# Mutations in an antibody Fv designed against a Paenibacillus protein

The target is a nucleotidyltransferase domain-containing protein from Paenibacillus, and the sequence shown may be one domain of it. The site spans helices, strands and loops, mixing charged side chains with aromatic ones.

Target sequence: MQNIFEVAHTLVNHVRANFPEDIALIAYYGSYAQGTAAKRSDLDFFFIPATSDGYRASLQFVLEDISFDFWPISWERAERMAAFEEPQTTIIANCEILYVRSDEDCARFLKLRETTLQMSR

Starting Fv: VH: EVQLVESGGGVVQPGGSLRLSCAVSGFTFSKYAMHWVRQAPGKGLDWVSLISYNGGRKYYADSVKGRFTISRDSSKNSLYLQMNSLRTEDTALYYCAKDGFRRSSDDYIALDIWGQGTMVTVSS VL: DIQMTQSPSSLSASVGDRVTITCRASQSIGFDLNWYQQKPGKAPKLLIYVADSLQSGVPSRFSGSGSGTDFTLTISSLQPEDFATYYCQQGLYPPVTFGPGTKVDIK

Numbering is sequential along each chain rather than following an antibody scheme. Binder residues are labelled VH or VL, and unlabelled residues belong to the target. All structures and binding outcomes here are computed, not measured.

At the start, CDR-H3 forms salt bridges with D69 and R77, while the VL loops meet the A50–Y55 stretch, E76, R77 and R80. Each variant is made from the running best and compared with it.

## VL S28A

VL S28A greatly reduces predicted binding. The CDR-L1 serine hydrogen-bonds to E76 and lies against it, whereas the alanine variant cannot be placed on the target with confidence. Alanine lacks the hydroxyl, which suggests that a donor to this helix glutamate matters. The starting design remains the running best.

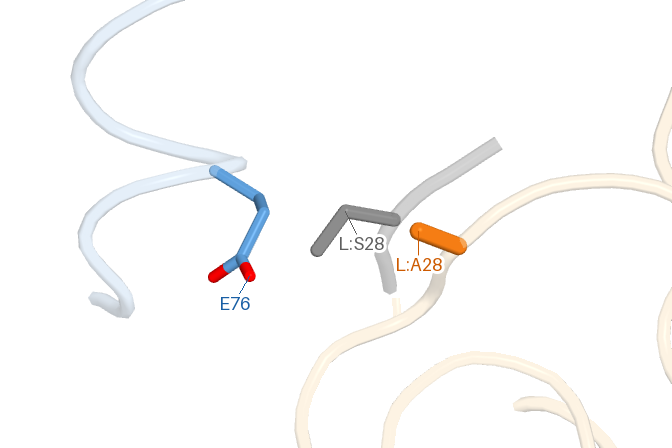
VL S28A beside E76, with the old side chain in gray, the new one in orange and target residues in blue. The close-ups each come from a single predicted structure, whose polar contacts are dashed; the description keeps to bonds found in a majority of the models.

## VL D32E

With VL D32E, predicted binding is improved. The CDR-L1 aspartate hydrogen-bonds to Y55, and glutamate keeps that bond while also resting against the tyrosine. Its extra methylene probably adds contact surface without giving up the acceptor. Elsewhere, VH R103 gains contact with W71 and VH D106 with Q88. This variant becomes the running best.

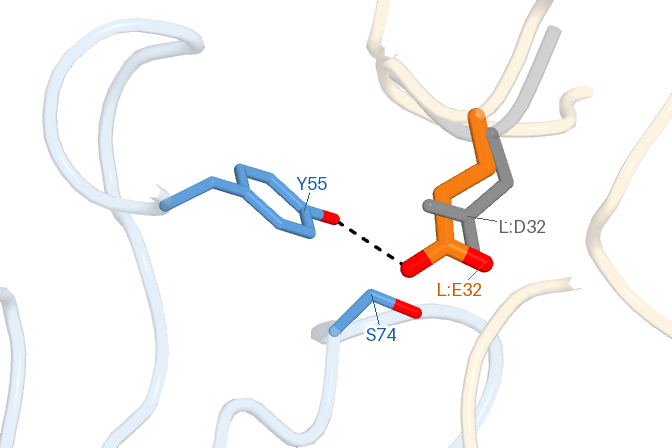
VL D32E with target residues Y55 and S74.

## VL G30L

Predicted binding falls sharply with VL G30L. The CDR-L1 glycine hydrogen-bonds to E76 through its backbone, and with leucine no reliable complex emerges. A side chain may crowd this close approach or disfavor the loop shape that glycine allows. The mutation is dropped.

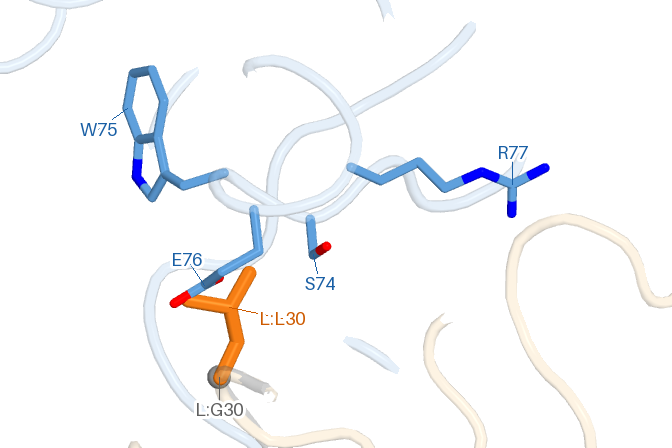
VL G30L near S74, W75, E76 and R77, with the variant laid onto the earlier design's pose.

## VH R103I and VL S28Y

Combining VH R103I with VL S28Y leaves predicted binding much reduced. In the running best, the CDR-H3 arginine forms a salt bridge with D69, hydrogen-bonds to Y29 and touches W71, while the serine bonds to E76. The variant has no dependable placement. Isoleucine cannot pair with a carboxylate, and tyrosine may be too long to replace the serine, but their effects cannot be separated. Neither is kept.

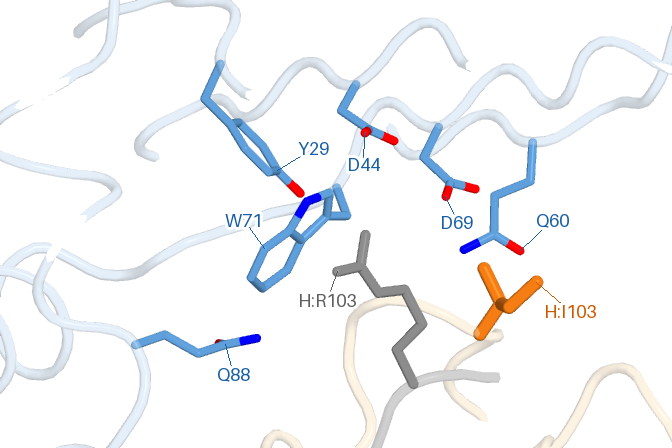
VH R103I among Y29, D44, Q60, D69, W71 and Q88.

## VH R102N and VH D106E

VH R102N with VH D106E leaves predicted binding essentially unchanged. The shorter asparagine only grazes Q60, which the arginine lies against. At VH 106, glutamate retains the backbone hydrogen bond to R77 but loses the aspartate's contacts with W71 and Q88. These CDR-H3 side-chain contacts therefore appear dispensable, perhaps because the backbone bond persists. The running best stands.

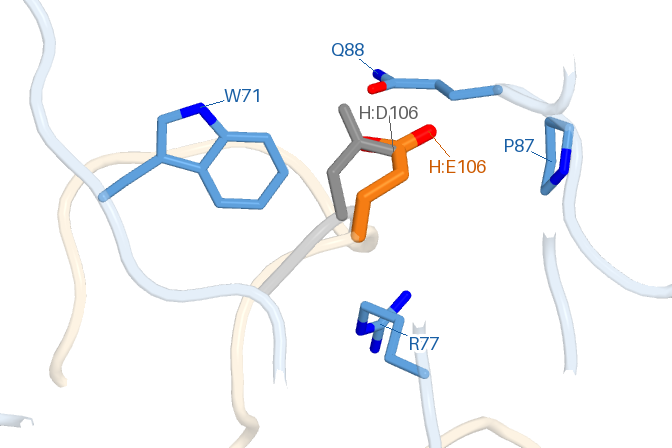
VH D106E with W71, R77, P87 and Q88.

## VH R57I and VL S28N

Predicted binding is reduced by VH R57I together with VL S28N. In CDR-H2, isoleucine touches P87 as arginine does, and in CDR-L1, asparagine preserves the hydrogen bond to E76. Around them, however, VL G30 loses its backbone bond to E76, VL V50 leaves S52 and VH D106 no longer rests on Q88, although VL E32 gains a bond to S74. The larger asparagine may shift CDR-L1, but either mutation could be responsible. Both are discarded.

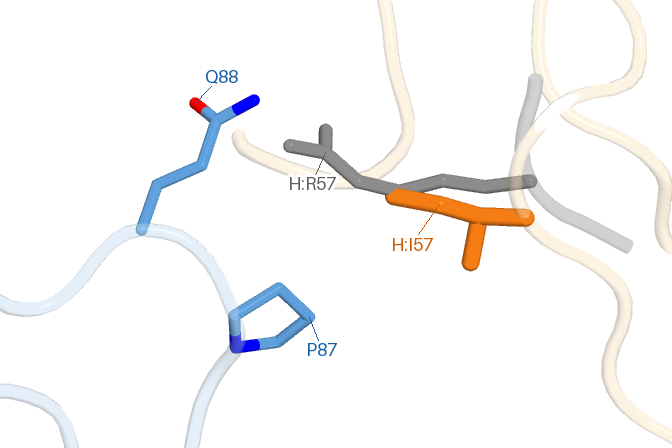
VH R57I next to P87 and Q88.

## VH D106E and VL S53R

For VH D106E paired with VL S53R, predicted binding is about the same. The glutamate keeps the hydrogen bonds to R77 and Q88 but no longer lies against W71 or Q88. In CDR-L2, the serine's hydrogen bond to R56 gives way to an arginine that forms a salt bridge with target D53 yet sits against the like-charged R56, so attraction and repulsion may cancel. VH R103 also leaves W71, and VL D52 is no longer close to D53. The pair is not carried forward.

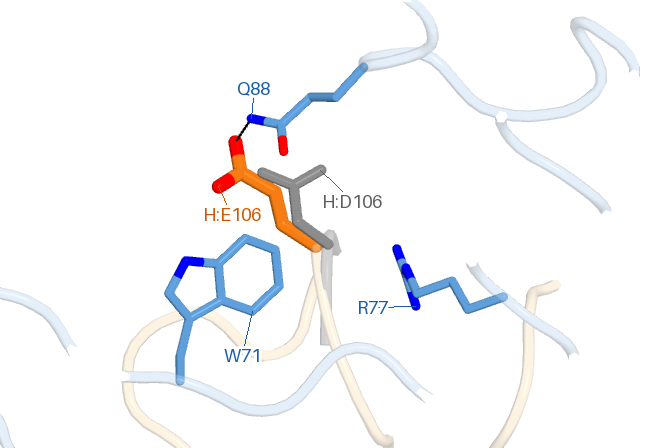
VH D106E with W71, R77 and Q88.

## VH Y59W

VH Y59W makes no appreciable difference to predicted binding. The CDR-H2 tyrosine only brushes P87, and tryptophan finds no lasting contact, consistent with a position at the rim of the interface. VH D106 loses its contacts with W71 and Q88 at no evident cost. Tyrosine is retained.

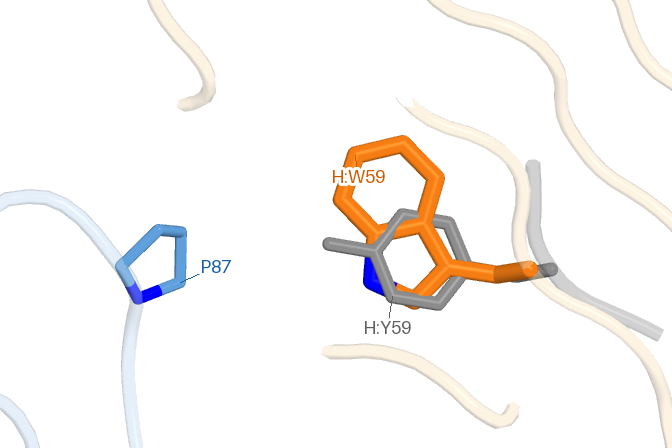
VH Y59W near P87.

## VL E32I

After VL E32I, predicted binding is severely reduced. Glutamate both hydrogen-bonds to Y55 and lies against it, while the isoleucine variant settles into no trustworthy arrangement. Since aspartate and glutamate both support a complex, the polar group seems necessary, and a branched hydrocarbon is a poor substitute. Glutamate stays.

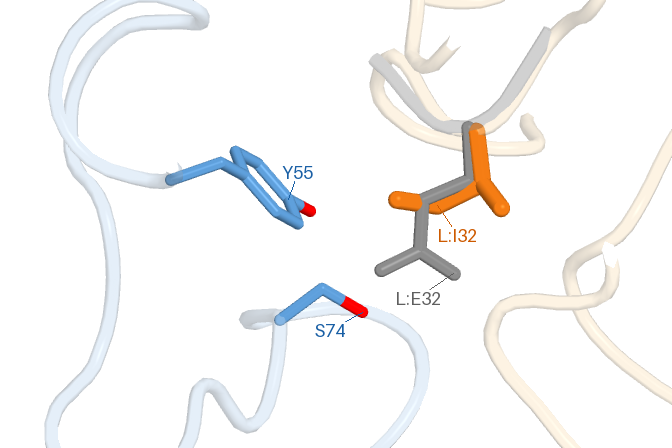
VL E32I near Y55 and S74, with the variant laid onto the earlier design's pose.

## VH D107G and VL D52E

Together, VH D107G and VL D52E improve predicted binding. In CDR-H3, the aspartate's contact with W71 is replaced by a backbone hydrogen bond from glycine to R77, a bond this position also makes in the starting design. In CDR-L2, glutamate rests against target S52 instead of hydrogen-bonding to it, and avoids the aspartate's proximity to the like-charged D53. VH R103 leaves W71 and gains a salt bridge with D44, while VL V50 trades its contact with S52 for a backbone hydrogen bond.

Glycine may let CDR-H3 settle more favorably, and glutamate may ease repulsion, but neither is tested alone. Both enter the running best.

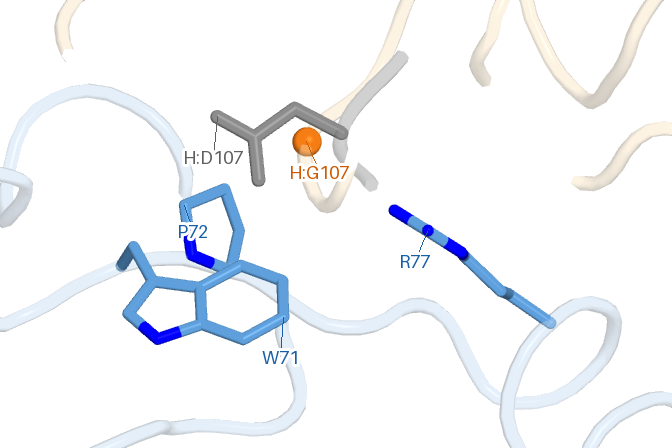
VH D107G with W71, P72 and R77.

## VH R102K

Predicted binding is effectively unchanged by VH R102K. Lysine keeps the positive charge and the contact with Q60 but lacks the arginine's hydrogen bond to it, and VH R103 loses its salt bridge with D44. As with the earlier asparagine, the position appears tolerant, and neither lost bond seems essential. Arginine is kept.

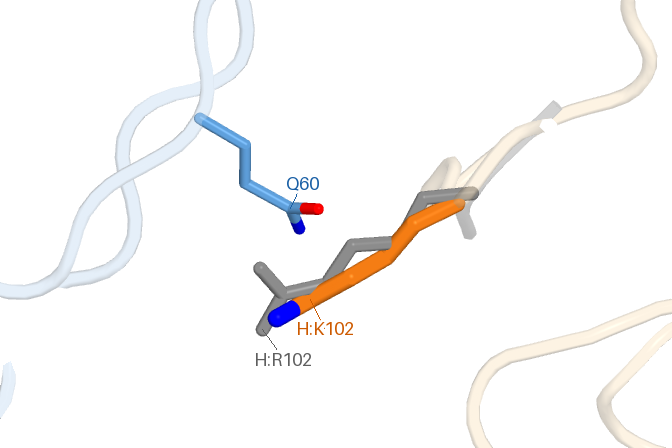
VH R102K beside Q60.

## VL G30R

VL G30R strongly reduces predicted binding. Glycine bonds to E76 through its backbone, and although arginine could in principle pair with that glutamate, the variant's position on the target is uncertain. Leucine has the same effect, so lack of room or a backbone preference for glycine is a likelier explanation than charge. The running best keeps glycine.

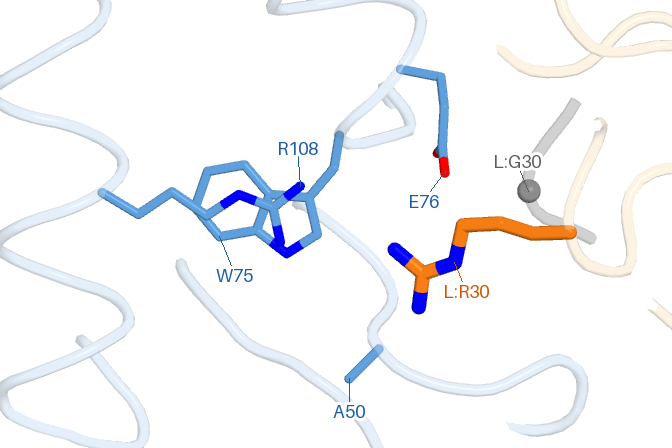
VL G30R with target residues A50, W75, E76 and R108.

## VH R103L and VH Y108I

With VH R103L and VH Y108I, predicted binding is far lower. The arginine forms salt bridges with D44 and D69 and a hydrogen bond to S67, whereas leucine makes no sustained contact. Isoleucine still touches Y55 but misses P72, which the tyrosine reaches. VH F101 also leaves P72, and the bonds from VH D106 to Q88 and VL V50 to S52 disappear. New contacts, from VH S105 to W71 and VL E52 to S52, evidently do not compensate.

Losing the cation at this acidic patch is a plausible cause, though the smaller side chain at VH 108 may contribute. Neither mutation is adopted.

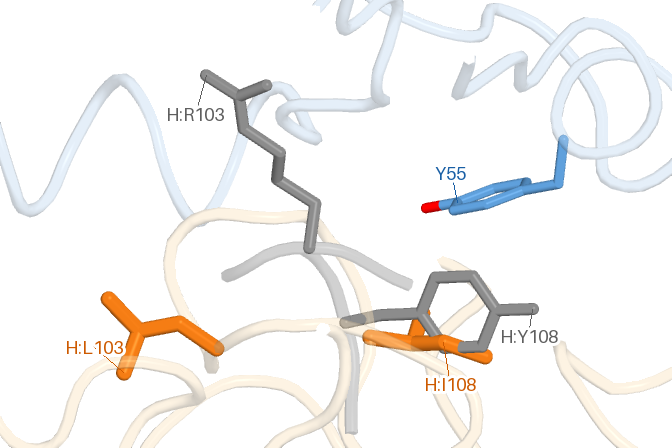
VH R103L and VH Y108I with Y55, showing the old binder laid onto the new pose.

## VL F31N

VL F31N brings a large reduction in predicted binding. The CDR-L1 phenylalanine lies across A50, T51, S52 and Y55, where a loop enters a helix, and the asparagine variant yields no well-defined complex. A small polar amide probably cannot replace the ring's broad nonpolar surface. Phenylalanine is retained.

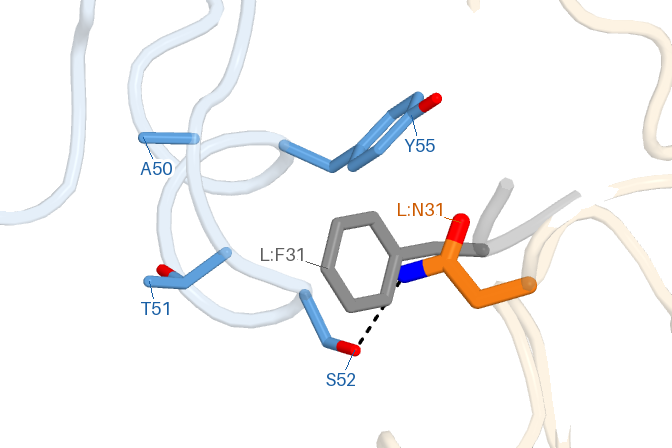
VL F31N with A50, T51, S52 and Y55.

## The final design

The best design overall carries VL D32E, VH D107G and VL D52E. Its predicted binding is greatly improved over the start, and its modelled interface is moderately confident.

Final Fv: VH: EVQLVESGGGVVQPGGSLRLSCAVSGFTFSKYAMHWVRQAPGKGLDWVSLISYNGGRKYYADSVKGRFTISRDSSKNSLYLQMNSLRTEDTALYYCAKDGFRRSSDGYIALDIWGQGTMVTVSS VL: DIQMTQSPSSLSASVGDRVTITCRASQSIGFELNWYQQKPGKAPKLLIYVAESLQSGVPSRFSGSGSGTDFTLTISSLQPEDFATYYCQQGLYPPVTFGPGTKVDIK

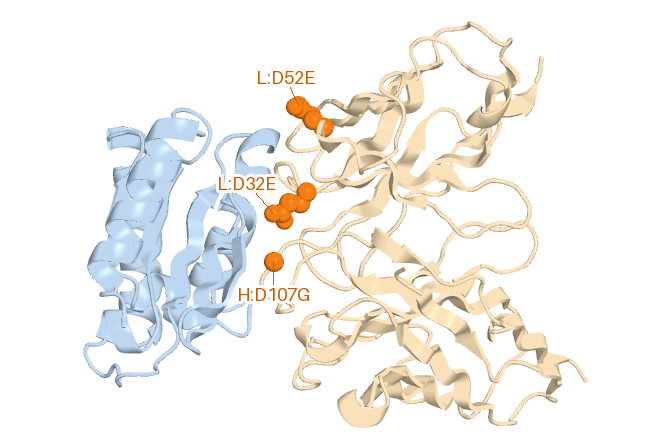
The final complex, with the target in pale blue, the binder in pale orange and side chains that differ from the start as orange spheres.

## What the predictions favor

The clearest preferences lie in CDR-L1. Facing E76, the predictions favor a small hydrogen-bond donor, serine, at VL 28 and glycine at VL 30. They favor an aromatic ring at VL 31 over A50–S52 and Y55, and glutamate at VL 32 to both bond with and rest against Y55.

In CDR-H3, they favor arginine at VH 103 for the acidic D44 and D69, tyrosine at VH 108 against Y55 and P72, and glycine at VH 107 bonding to R77, accompanied by glutamate at VL 52. These preferences come from paired mutations and are less certain. VH 59, VH 102, VH 106 and VL 53 tolerate the substitutions tried, without predicted gain.

The changes to avoid are bulk at VL 30, loss of the ring at VL 31, and nonpolar replacements for the polar groups at VL 28, VL 32 and probably VH 103.